Client: The target is a thioredoxin-like fold domain-containing protein from a Candidatus Verstraetearchaeota archaeon, possibly just one domain of it.

Target sequence: MSGNVKKVLIEVLGYPEDYACLTAYMWINEIKELLESDFNVEVETRFKDIREFKELSEAPAILVNGHVVMKGLPSEAGYYYEVIYGFLKKSLSTS

Starting minibinder: DLSSEEVLELLVKQMASSSPEEFVKKFKKLIKQAEKEAEKLKKRVKKDGPNSKRYKRLIKIVKKMLKKLGKLFEEVLEEIEEEAAQ

The predicted pose of the binder on its target:
Amino acid sequence: MSGNVKKVLIEVLGYPEDYACLTAYMWINEIKELLESDFNVEVETRFKDIREFKELSEAPAILVNGHVVMKGLPSEAGYYYEVIYGFLKKSLSTS
Amino acid sequence: DLSSEEVLELLVKQMASSSPEEFVKKFKKLIKQAEKEAEKLKKRVKKDGPNSKRYKRLIKIVKKMLKKLGKLFEEVLEEIEEEAAQ
């Protein structure tokens, strides 16, 4: 069926009052179209308050399909893209 | 899921929670960081040669965001000036 594109969820966990965490979310949202094109997937992005996650204290934290792929800075679009690209290349190529 | 503009509005709203002076300072810092990243990516494309198609696409994304941030910064400055005049 024409609506069966795989979906990828990218969550940015951070403090809502910290502009560095929101900047991370900004870059994640900007690069998602590159990732969609690279892997032929639909990417959904969400921001969540890291205080709701007791096991994580280092912000921002980036989760892809529930897996932590990155914690802390730098807030660079290129770094985020490389880390997420590497994770998706590995995880989507295994069946 | 939020659009690029909606995410920018969240970021601006958070920055605007402080004084106008602090807001301008934070906004300028964000623009400067994005400019530095664009320069780092240009050097990387040059170093990696024509096979760096992914980095060229990434530069476009960063430059597009710089244009949006510049326009938004000008709009916010106009709003600050209008409020100060009243």

Where is the site?

Consultant: Mostly on the target's helices, along Tyr19, Leu22, Tyr25, Met26, Trp27, Glu30 and Leu34, with a neighboring patch from Glu76 to Glu82. The binder covers it with three helices. Every structure and outcome here is computed, and none is measured.

Client: Round one changes the binder by Leu11Val, Lys29Met and Glu37Arg. Leu11 rests on target Tyr19 and Leu22, Lys29 grazes Tyr19, and Glu37 lies against Glu76 and Ala77, hydrogen-bonding to the backbone of Ala77 and Gly78. Positive, negative or null for affinity?

Consultant: Strongly negative, most likely, so the starting design stays. Val11 trades target Tyr19 for Met26, and Met29 still grazes Tyr19. Arg37 touches Glu76 but loses the backbone bonds, plausibly because arginine cannot accept hydrogen bonds as glutamate does. Binder Lys40 also loses its salt bridge to Glu76.

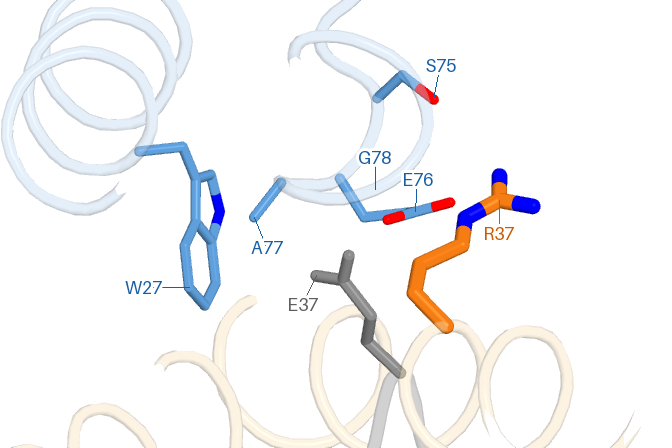
Glu37Arg near target Glu76, Ala77 and Gly78, with the old side chain gray, the new one orange and target residues blue. Only one of the repeated predictions is pictured each time, with dashes for its possible hydrogen bonds; the text follows the consensus of the predictions, so the two can differ.

Client: Round two is Leu10Gln, Gln14Ala and Lys68Glu. Leu10 brushes target Leu22, Gln14 bonds to Glu17's backbone and touches Tyr19 and Leu22, and Lys68 pairs with Glu30. Is binding up, down or flat?

Consultant: Down, by prediction. Gln10 settles against Leu22, but Ala14 loses the hydrogen bond, and Glu68 puts a negative charge beside target Glu30. Either could account for the drop.

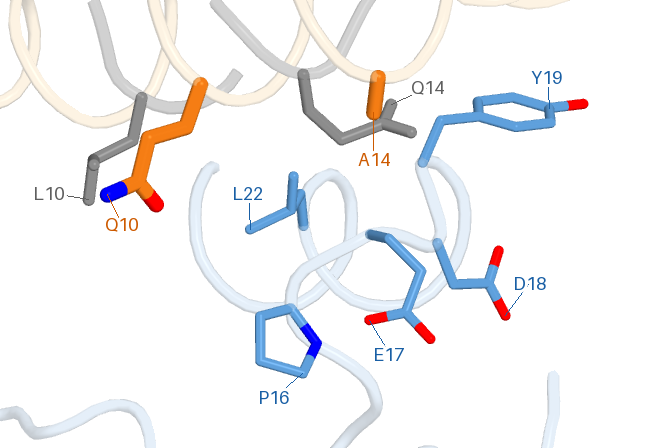
Gln14Ala and Leu10Gln near target Glu17, Tyr19 and Leu22.

Client: Round three combines Leu11Val, Arg57Phe and Ile61Arg. Leu11 meets target Tyr19 and Leu22, Arg57 bonds to Leu34's backbone and pairs with Asp38, and Ile61 lies against Glu30 and Leu34. Is association disrupted?

Consultant: Yes, severely in the prediction, and no reliable pose emerges. Phenylalanine cannot make Arg57's polar bonds, and arginine may fit poorly against target Leu34, but blame cannot be assigned.

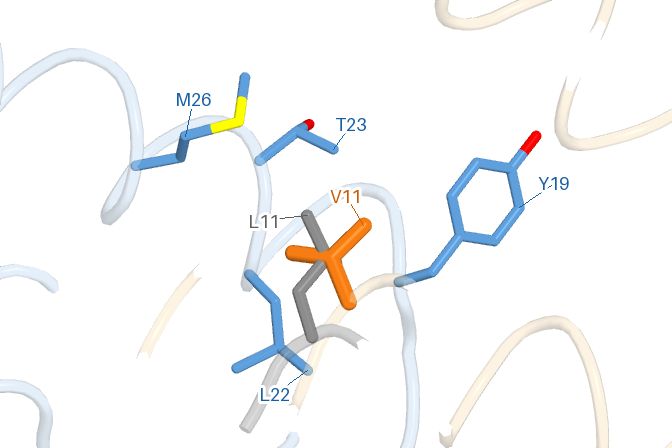
Leu11Val near target Tyr19, Leu22 and Met26.

Client: Round four brings Leu11Glu, Leu30Arg and Ala34Ser. Leu11 contacts target Tyr19 and Leu22, Leu30 contacts Thr23, and Ala34 contacts Trp27. Is the interaction likely to be reinforced?

Consultant: No, likely badly undermined, with the binder's placement uncertain. Three nonpolar side chains become polar or charged, and burying such groups probably costs too much.

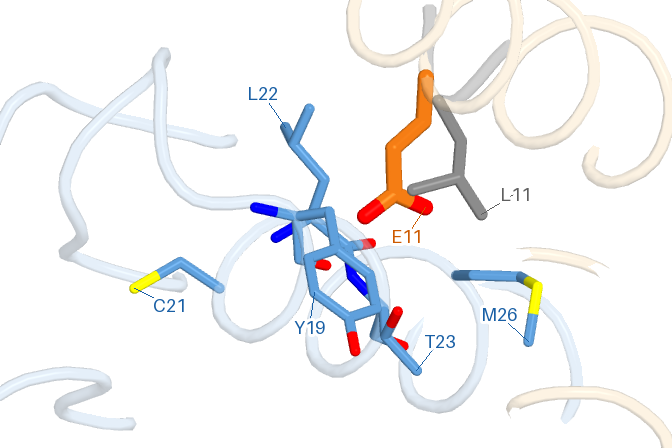
Leu11Glu, overlaid on the earlier pose, near target Tyr19, Leu22 and Met26.

Client: Round five is Leu11Ile with Arg44Leu. Leu11 sits on target Tyr19 and Leu22, while Arg44 only skims Glu82. Gain, loss or wash?

Consultant: A predicted gain, and this becomes the best design so far. Ile11 nestles against target Leu22 and Met26, Leu44 makes no lasting contact, and binder Leu2 gains a backbone bond to Tyr25. Valine reached the same two residues in round one, so contacts alone don't explain the gain. Isoleucine may fill the space better, or Leu44 may contribute.

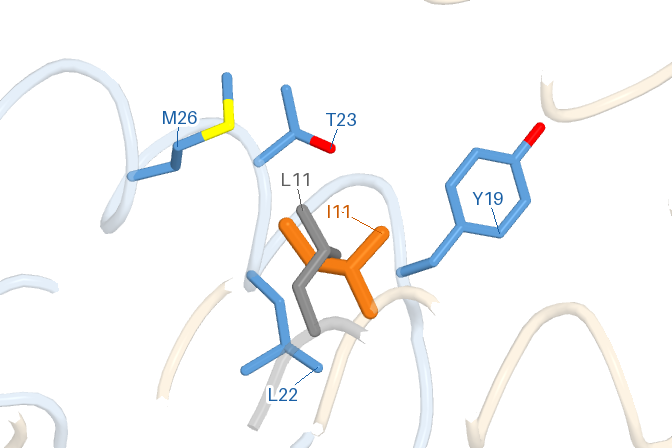
Leu11Ile near target Tyr19, Leu22 and Met26.

Client: Round six adds Leu2Ala, Leu10Thr and Gln14Asp to that design. Leu2 holds target Tyr25 through packing and its backbone, Leu10 touches Leu22, and Gln14 touches Glu17. How would you rate the effect on affinity?

Consultant: Very negative, most likely, without a trustworthy pose. Alanine offers Tyr25 little surface, and Asp14 may be repelled by target Glu17.

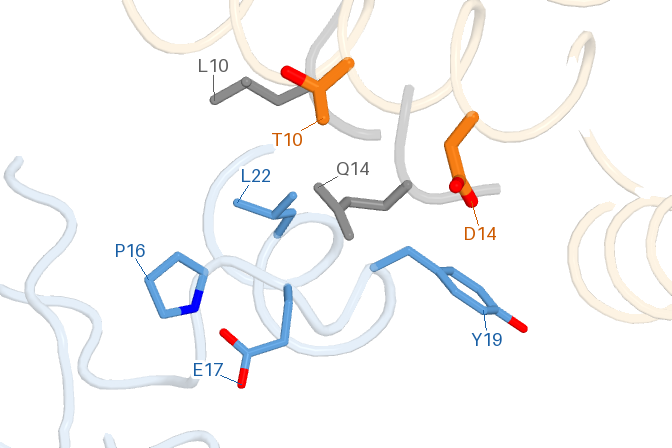
Gln14Asp and Leu10Thr, overlaid on the earlier pose, near target Glu17 and Leu22.

Client: Round seven has Leu10Met, Lys26His and Val62Ala. The old residues lean on target Leu22, Tyr19 and Trp27, respectively. Up, down or flat?

Consultant: Far down in the prediction, with no dependable arrangement. Ala62 could leave a gap beside target Trp27, and histidine may not replace lysine's long chain along Tyr19.

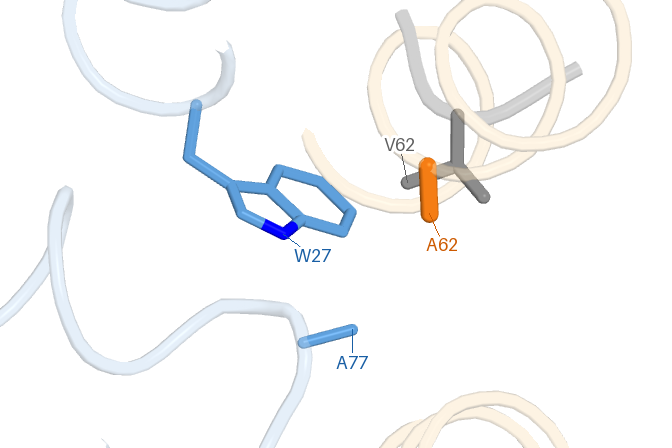
Val62Ala near target Trp27 and Ala77.

Client: Round eight is Asp1Lys and Leu8Phe. Asp1 hydrogen-bonds to target Tyr25 and sits near the like-charged Glu44, while Leu8 rests on Met26. Does this disrupt association?

Consultant: No, predicted association is about the same, and neither is kept. The pose shifts, with Lys1 grazing target Phe47 and Phe8 still on Met26. Binder Leu2 moves from Tyr25 to Phe47, and Ser4 loses its bond to Glu30 but meets Asn29. Gains and losses appear to cancel.

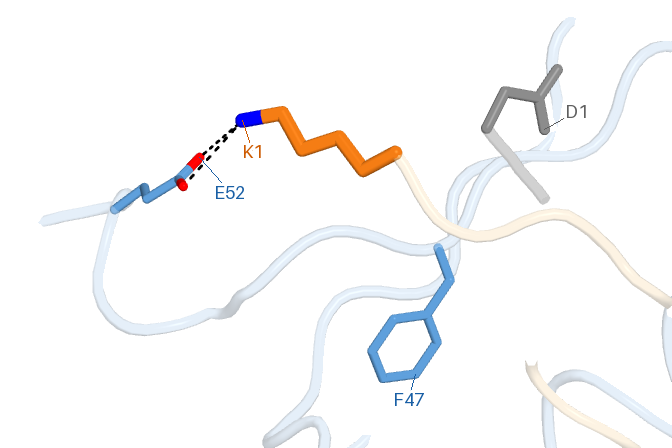
Asp1Lys near target Phe47 and Glu52, with the old binder overlaid on the new pose.

Client: Round nine pairs Arg54Leu with Ile61Trp. Arg54 lies along target Tyr81, and Ile61 against Glu30 and Leu34. Is the interaction reinforced?

Consultant: No, likely much weakened, and the binder finds no convincing position. Tryptophan may be too bulky for isoleucine's space, while Leu54 removes a positive charge near target Glu82.

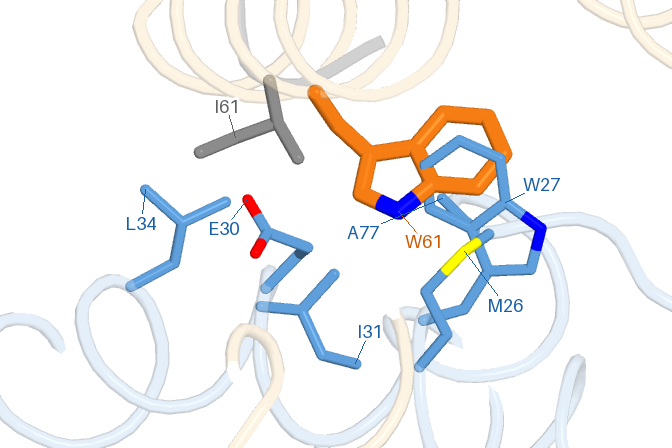
Ile61Trp, overlaid on the earlier pose, near target Trp27, Glu30 and Leu34.

Client: Round ten is Leu10Ala and Lys26Asn. Leu10 touches target Leu22, and Lys26 touches Tyr19. A quick check: gain, loss or wash?

Consultant: A large predicted loss, leaving the pose unresolved. Both replacements of binder Lys26 have now accompanied steep drops. Its chain may be useful against the Tyr19 ring, though neither round changes it alone.

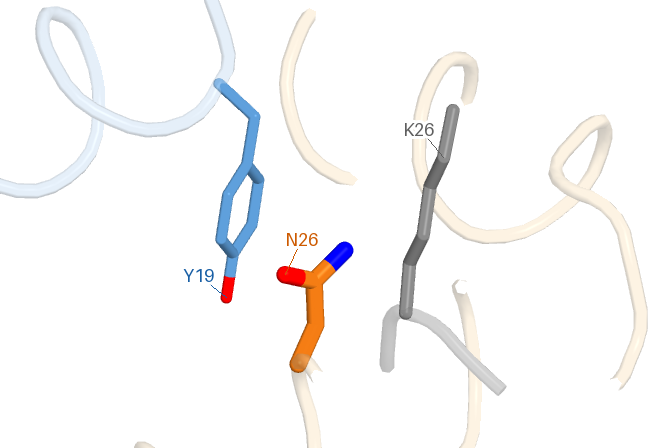
Lys26Asn near target Tyr19.

Client: Round eleven makes Ser4Lys and Met65Phe. Ser4 hydrogen-bonds to target Glu30, and Met65 fits among Met26, Trp27 and Glu30. Positive, negative or null?

Consultant: Sharply negative, most likely, with no credible pose. A rigid ring may not fit where flexible methionine does, though replacing Ser4 could also matter.

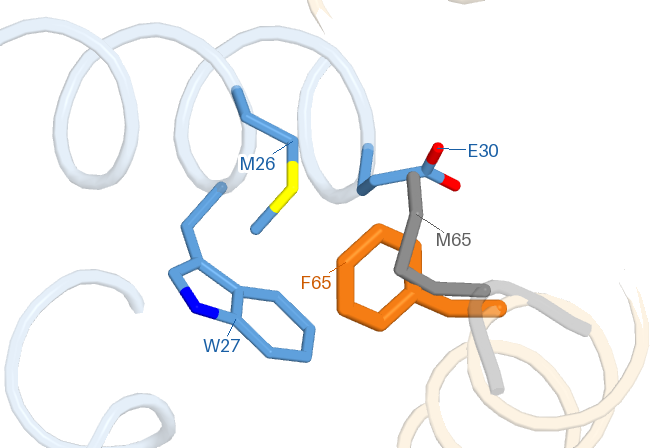
Met65Phe near target Met26, Trp27 and Glu30.

Client: Round twelve combines Met15Tyr with Met65Phe. Met15 covers target Tyr19, and Met65 meets Met26, Trp27 and Glu30. Which way does binding go?

Consultant: Steeply down, as modelled, again without a reliable placement. Phe65 is common to both rounds, which strengthens the suspicion of crowding and leaves Tyr15's own effect unknown.

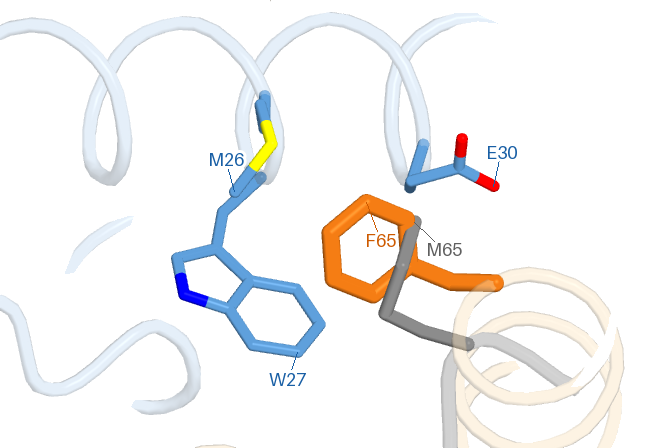
Met65Phe beside target Met26, Trp27 and Glu30.

Client: Round thirteen is Asp1Asn and Leu2Met. Both old residues hydrogen-bond to target Tyr25, Leu2 also packs against it, and Asp1 is near Glu44. Is association disrupted?

Consultant: No, association is predicted to improve, making this the best design so far. Asn1 lightly touches target Tyr25, Glu44 and Thr45, and Met2 stays against Tyr25, though both hydrogen bonds go. Relief of charge repulsion may help, but Lys1 also removed the acid without a net gain, so Met2 could matter too.

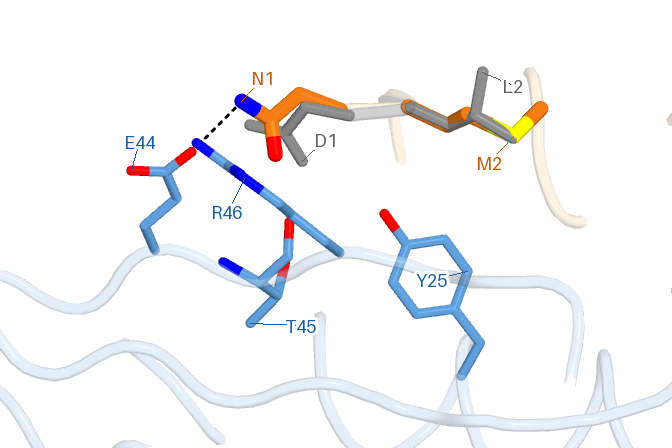
Asp1Asn and Leu2Met near target Tyr25, Glu44 and Thr45.

Client: Round fourteen applies Ile61Val and Met65Ala. Ile61 touches target Glu30 and Leu34, and Met65 touches Met26, Trp27 and Glu30. Is the interaction likely to be reinforced?

Consultant: No, likely greatly undermined. Val61 keeps its partners, but Ala65 no longer reaches target Met26, and binder Leu58 leaves Gly78. Binder Lys68 does regain its salt bridge to Glu30. A hollow where methionine sat is the probable cost.

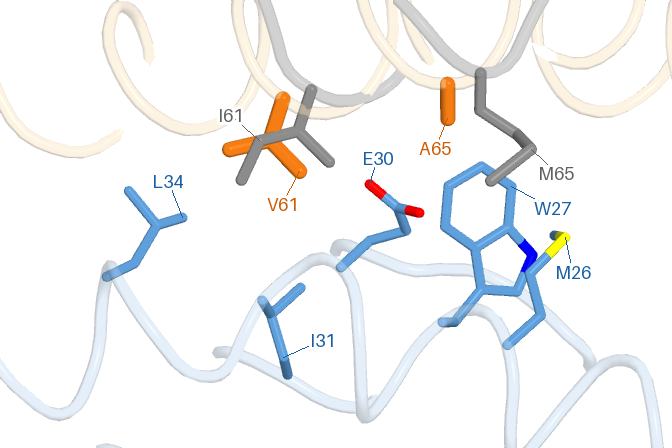
Ile61Val and Met65Ala near target Met26, Trp27, Glu30 and Leu34.

Client: Round fifteen is Leu10Ala, Ser19Gly and Arg54Lys. Leu10 now only brushes target Leu22, Ser19 has no lasting contact, and Arg54 lies on Tyr81 and Tyr85 while pairing with Glu82. Gain, loss or wash?

Consultant: A computed gain, and all three enter the best design so far. Lys54 keeps target Tyr81 and Glu82 but leaves Tyr85, while Ala10 and Gly19 contribute little or no contact. Elsewhere, binder Asn1 reaches Arg46, Met2 reaches Phe47, and Lys68 pairs with Glu30. Those additions may explain the gain, but no single substitution earns the credit. Ala10's presence here points toward Lys26Asn as round ten's problem.

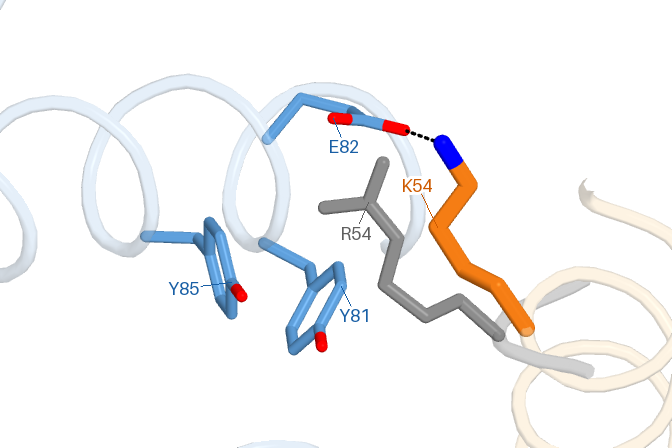
Arg54Lys near target Tyr81, Glu82 and Tyr85.

Client: Round sixteen has Ile61Val and Lys64Ser. Ile61 rests on target Glu30 and Leu34, and Lys64 has no regular partner. Your rating for affinity?

Consultant: Null, most likely, and neither is adopted. Val61 holds the same contacts, and Ser64 stays clear of the target. Valine seems sufficient, which implicates Met65Ala in round fourteen.

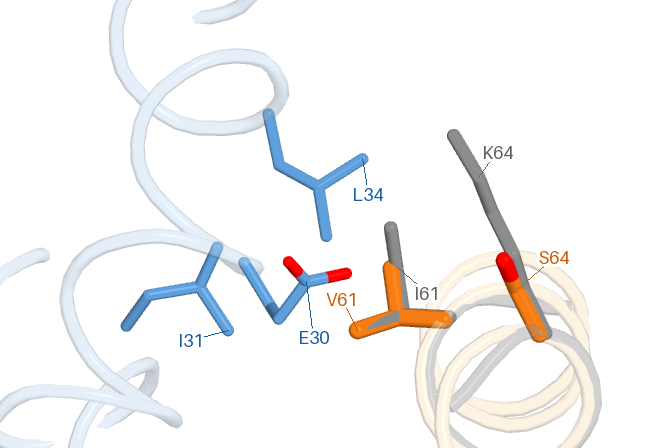
Ile61Val and Lys64Ser near target Glu30, Ile31 and Leu34.

Client: Round seventeen is Ser18Gly, Lys64Ser and Met65Ala. Of the old residues, only Met65 steadily touches the target, at Met26, Trp27 and Glu30. Up, down or flat?

Consultant: Far down, by prediction, with the pose in doubt. Ser64 was just tolerated, so lost packing at position 65 is the leading suspect, although Gly18 may contribute.

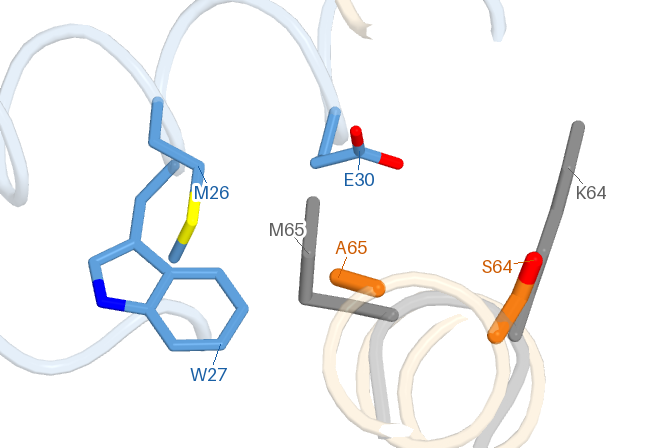
Met65Ala and Lys64Ser near target Met26, Trp27 and Glu30.

Client: Round eighteen pairs Ser52Ala with Ile61Val. Ser52 makes no consistent target contact, and Ile61 meets target Glu30 and Leu34. Does this disrupt association?

Consultant: No, predicted association is essentially unaffected, so the best design so far stands. Ala52 remains out of contact, Val61 keeps both partners, and binder Met2 adds a backbone bond to target Tyr25. Again, a slightly smaller branched side chain appears adequate.

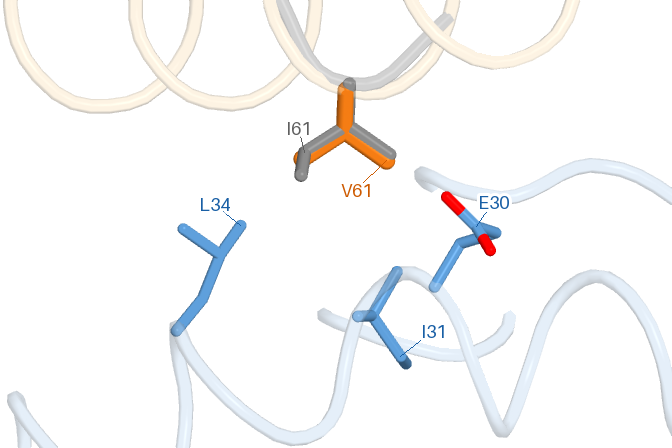
Ile61Val near target Glu30, Ile31 and Leu34.

Client: Round nineteen is Ser18Gly and Glu39Ala. Neither old residue has a steady partner on the target. Is the interaction reinforced?

Consultant: No, likely undermined. Neither new residue holds the target, yet the pose shifts. Binder Ile11 gains target Thr23 and Gln14 bonds to the backbone of Glu17 and Tyr19, but Met2 leaves Tyr25, and Val7 and Leu8 leave Met26. The cause is presumably indirect, perhaps a looser loop after the binder's first helix.

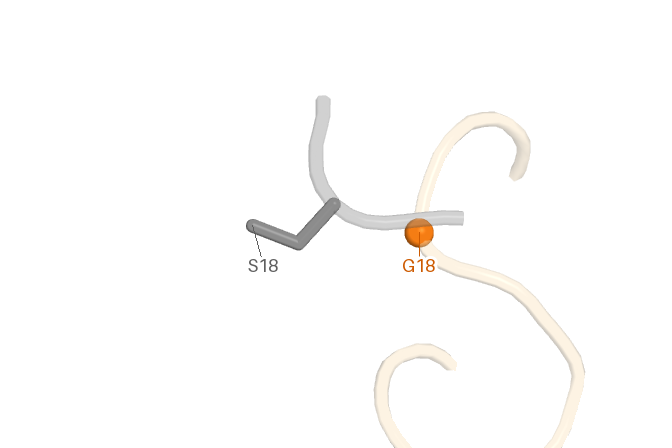
Ser18Gly, with the old binder overlaid on the new pose and no target residue close enough to draw.

Client: Which design comes out best overall?

Consultant: The one from round fifteen, carrying Asp1Asn, Leu2Met, Leu10Ala, Leu11Ile, Ser19Gly, Arg44Leu and Arg54Lys. It is predicted to be far better than the start, with a confidently modelled interface.

Final sequence: NMSSEEVLEAIVKQMASSGPEEFVKKFKKLIKQAEKEAEKLKKLVKKDGPNSKKYKRLIKIVKKMLKKLGKLFEEVLEEIEEEAAQ

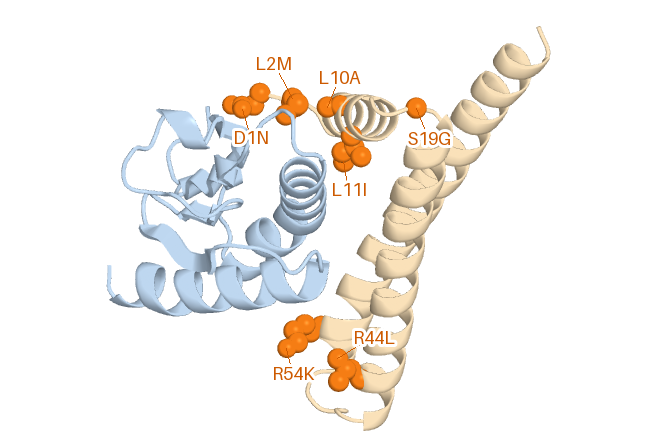
The whole final complex, with the target pale blue, the binder pale orange and side chains differing from the start as orange spheres.

Client: So what does this target want from a binder?

Consultant: The predictions favor a close-fitting nonpolar center. Binder Met65 has the strongest support, lying among target Met26, Trp27 and Glu30. Around it, they favor Ile11 against Leu22 and Met26, isoleucine or valine at 61 against Leu34, and compact Ala34 and Val62 against Trp27. Binder Val7 and Leu8 cover Met26, while the long chains of Met15 and Lys26 cover Tyr19.

At the rim, they favor positive side chains facing the target's acids: binder Lys40 with Glu76, Lys54 with Glu82, Arg57 with Asp38, and Lys68 with Glu30. Binder Glu37 is an exception, apparently suited to accepting backbone hydrogen bonds from Ala77 and Gly78. At the binder's tip, neutral Asn1 and flexible Met2 reach target Phe47.

The predictions argue against alanine or phenylalanine at binder position 65, tryptophan or arginine at 61, valine or glutamate at 11, replacing Lys26, and acids at 14 or 68. Glycine at 18 is also suspect, despite lying outside the interface. Since the substitutions all come in groups, each of these preferences remains an inference.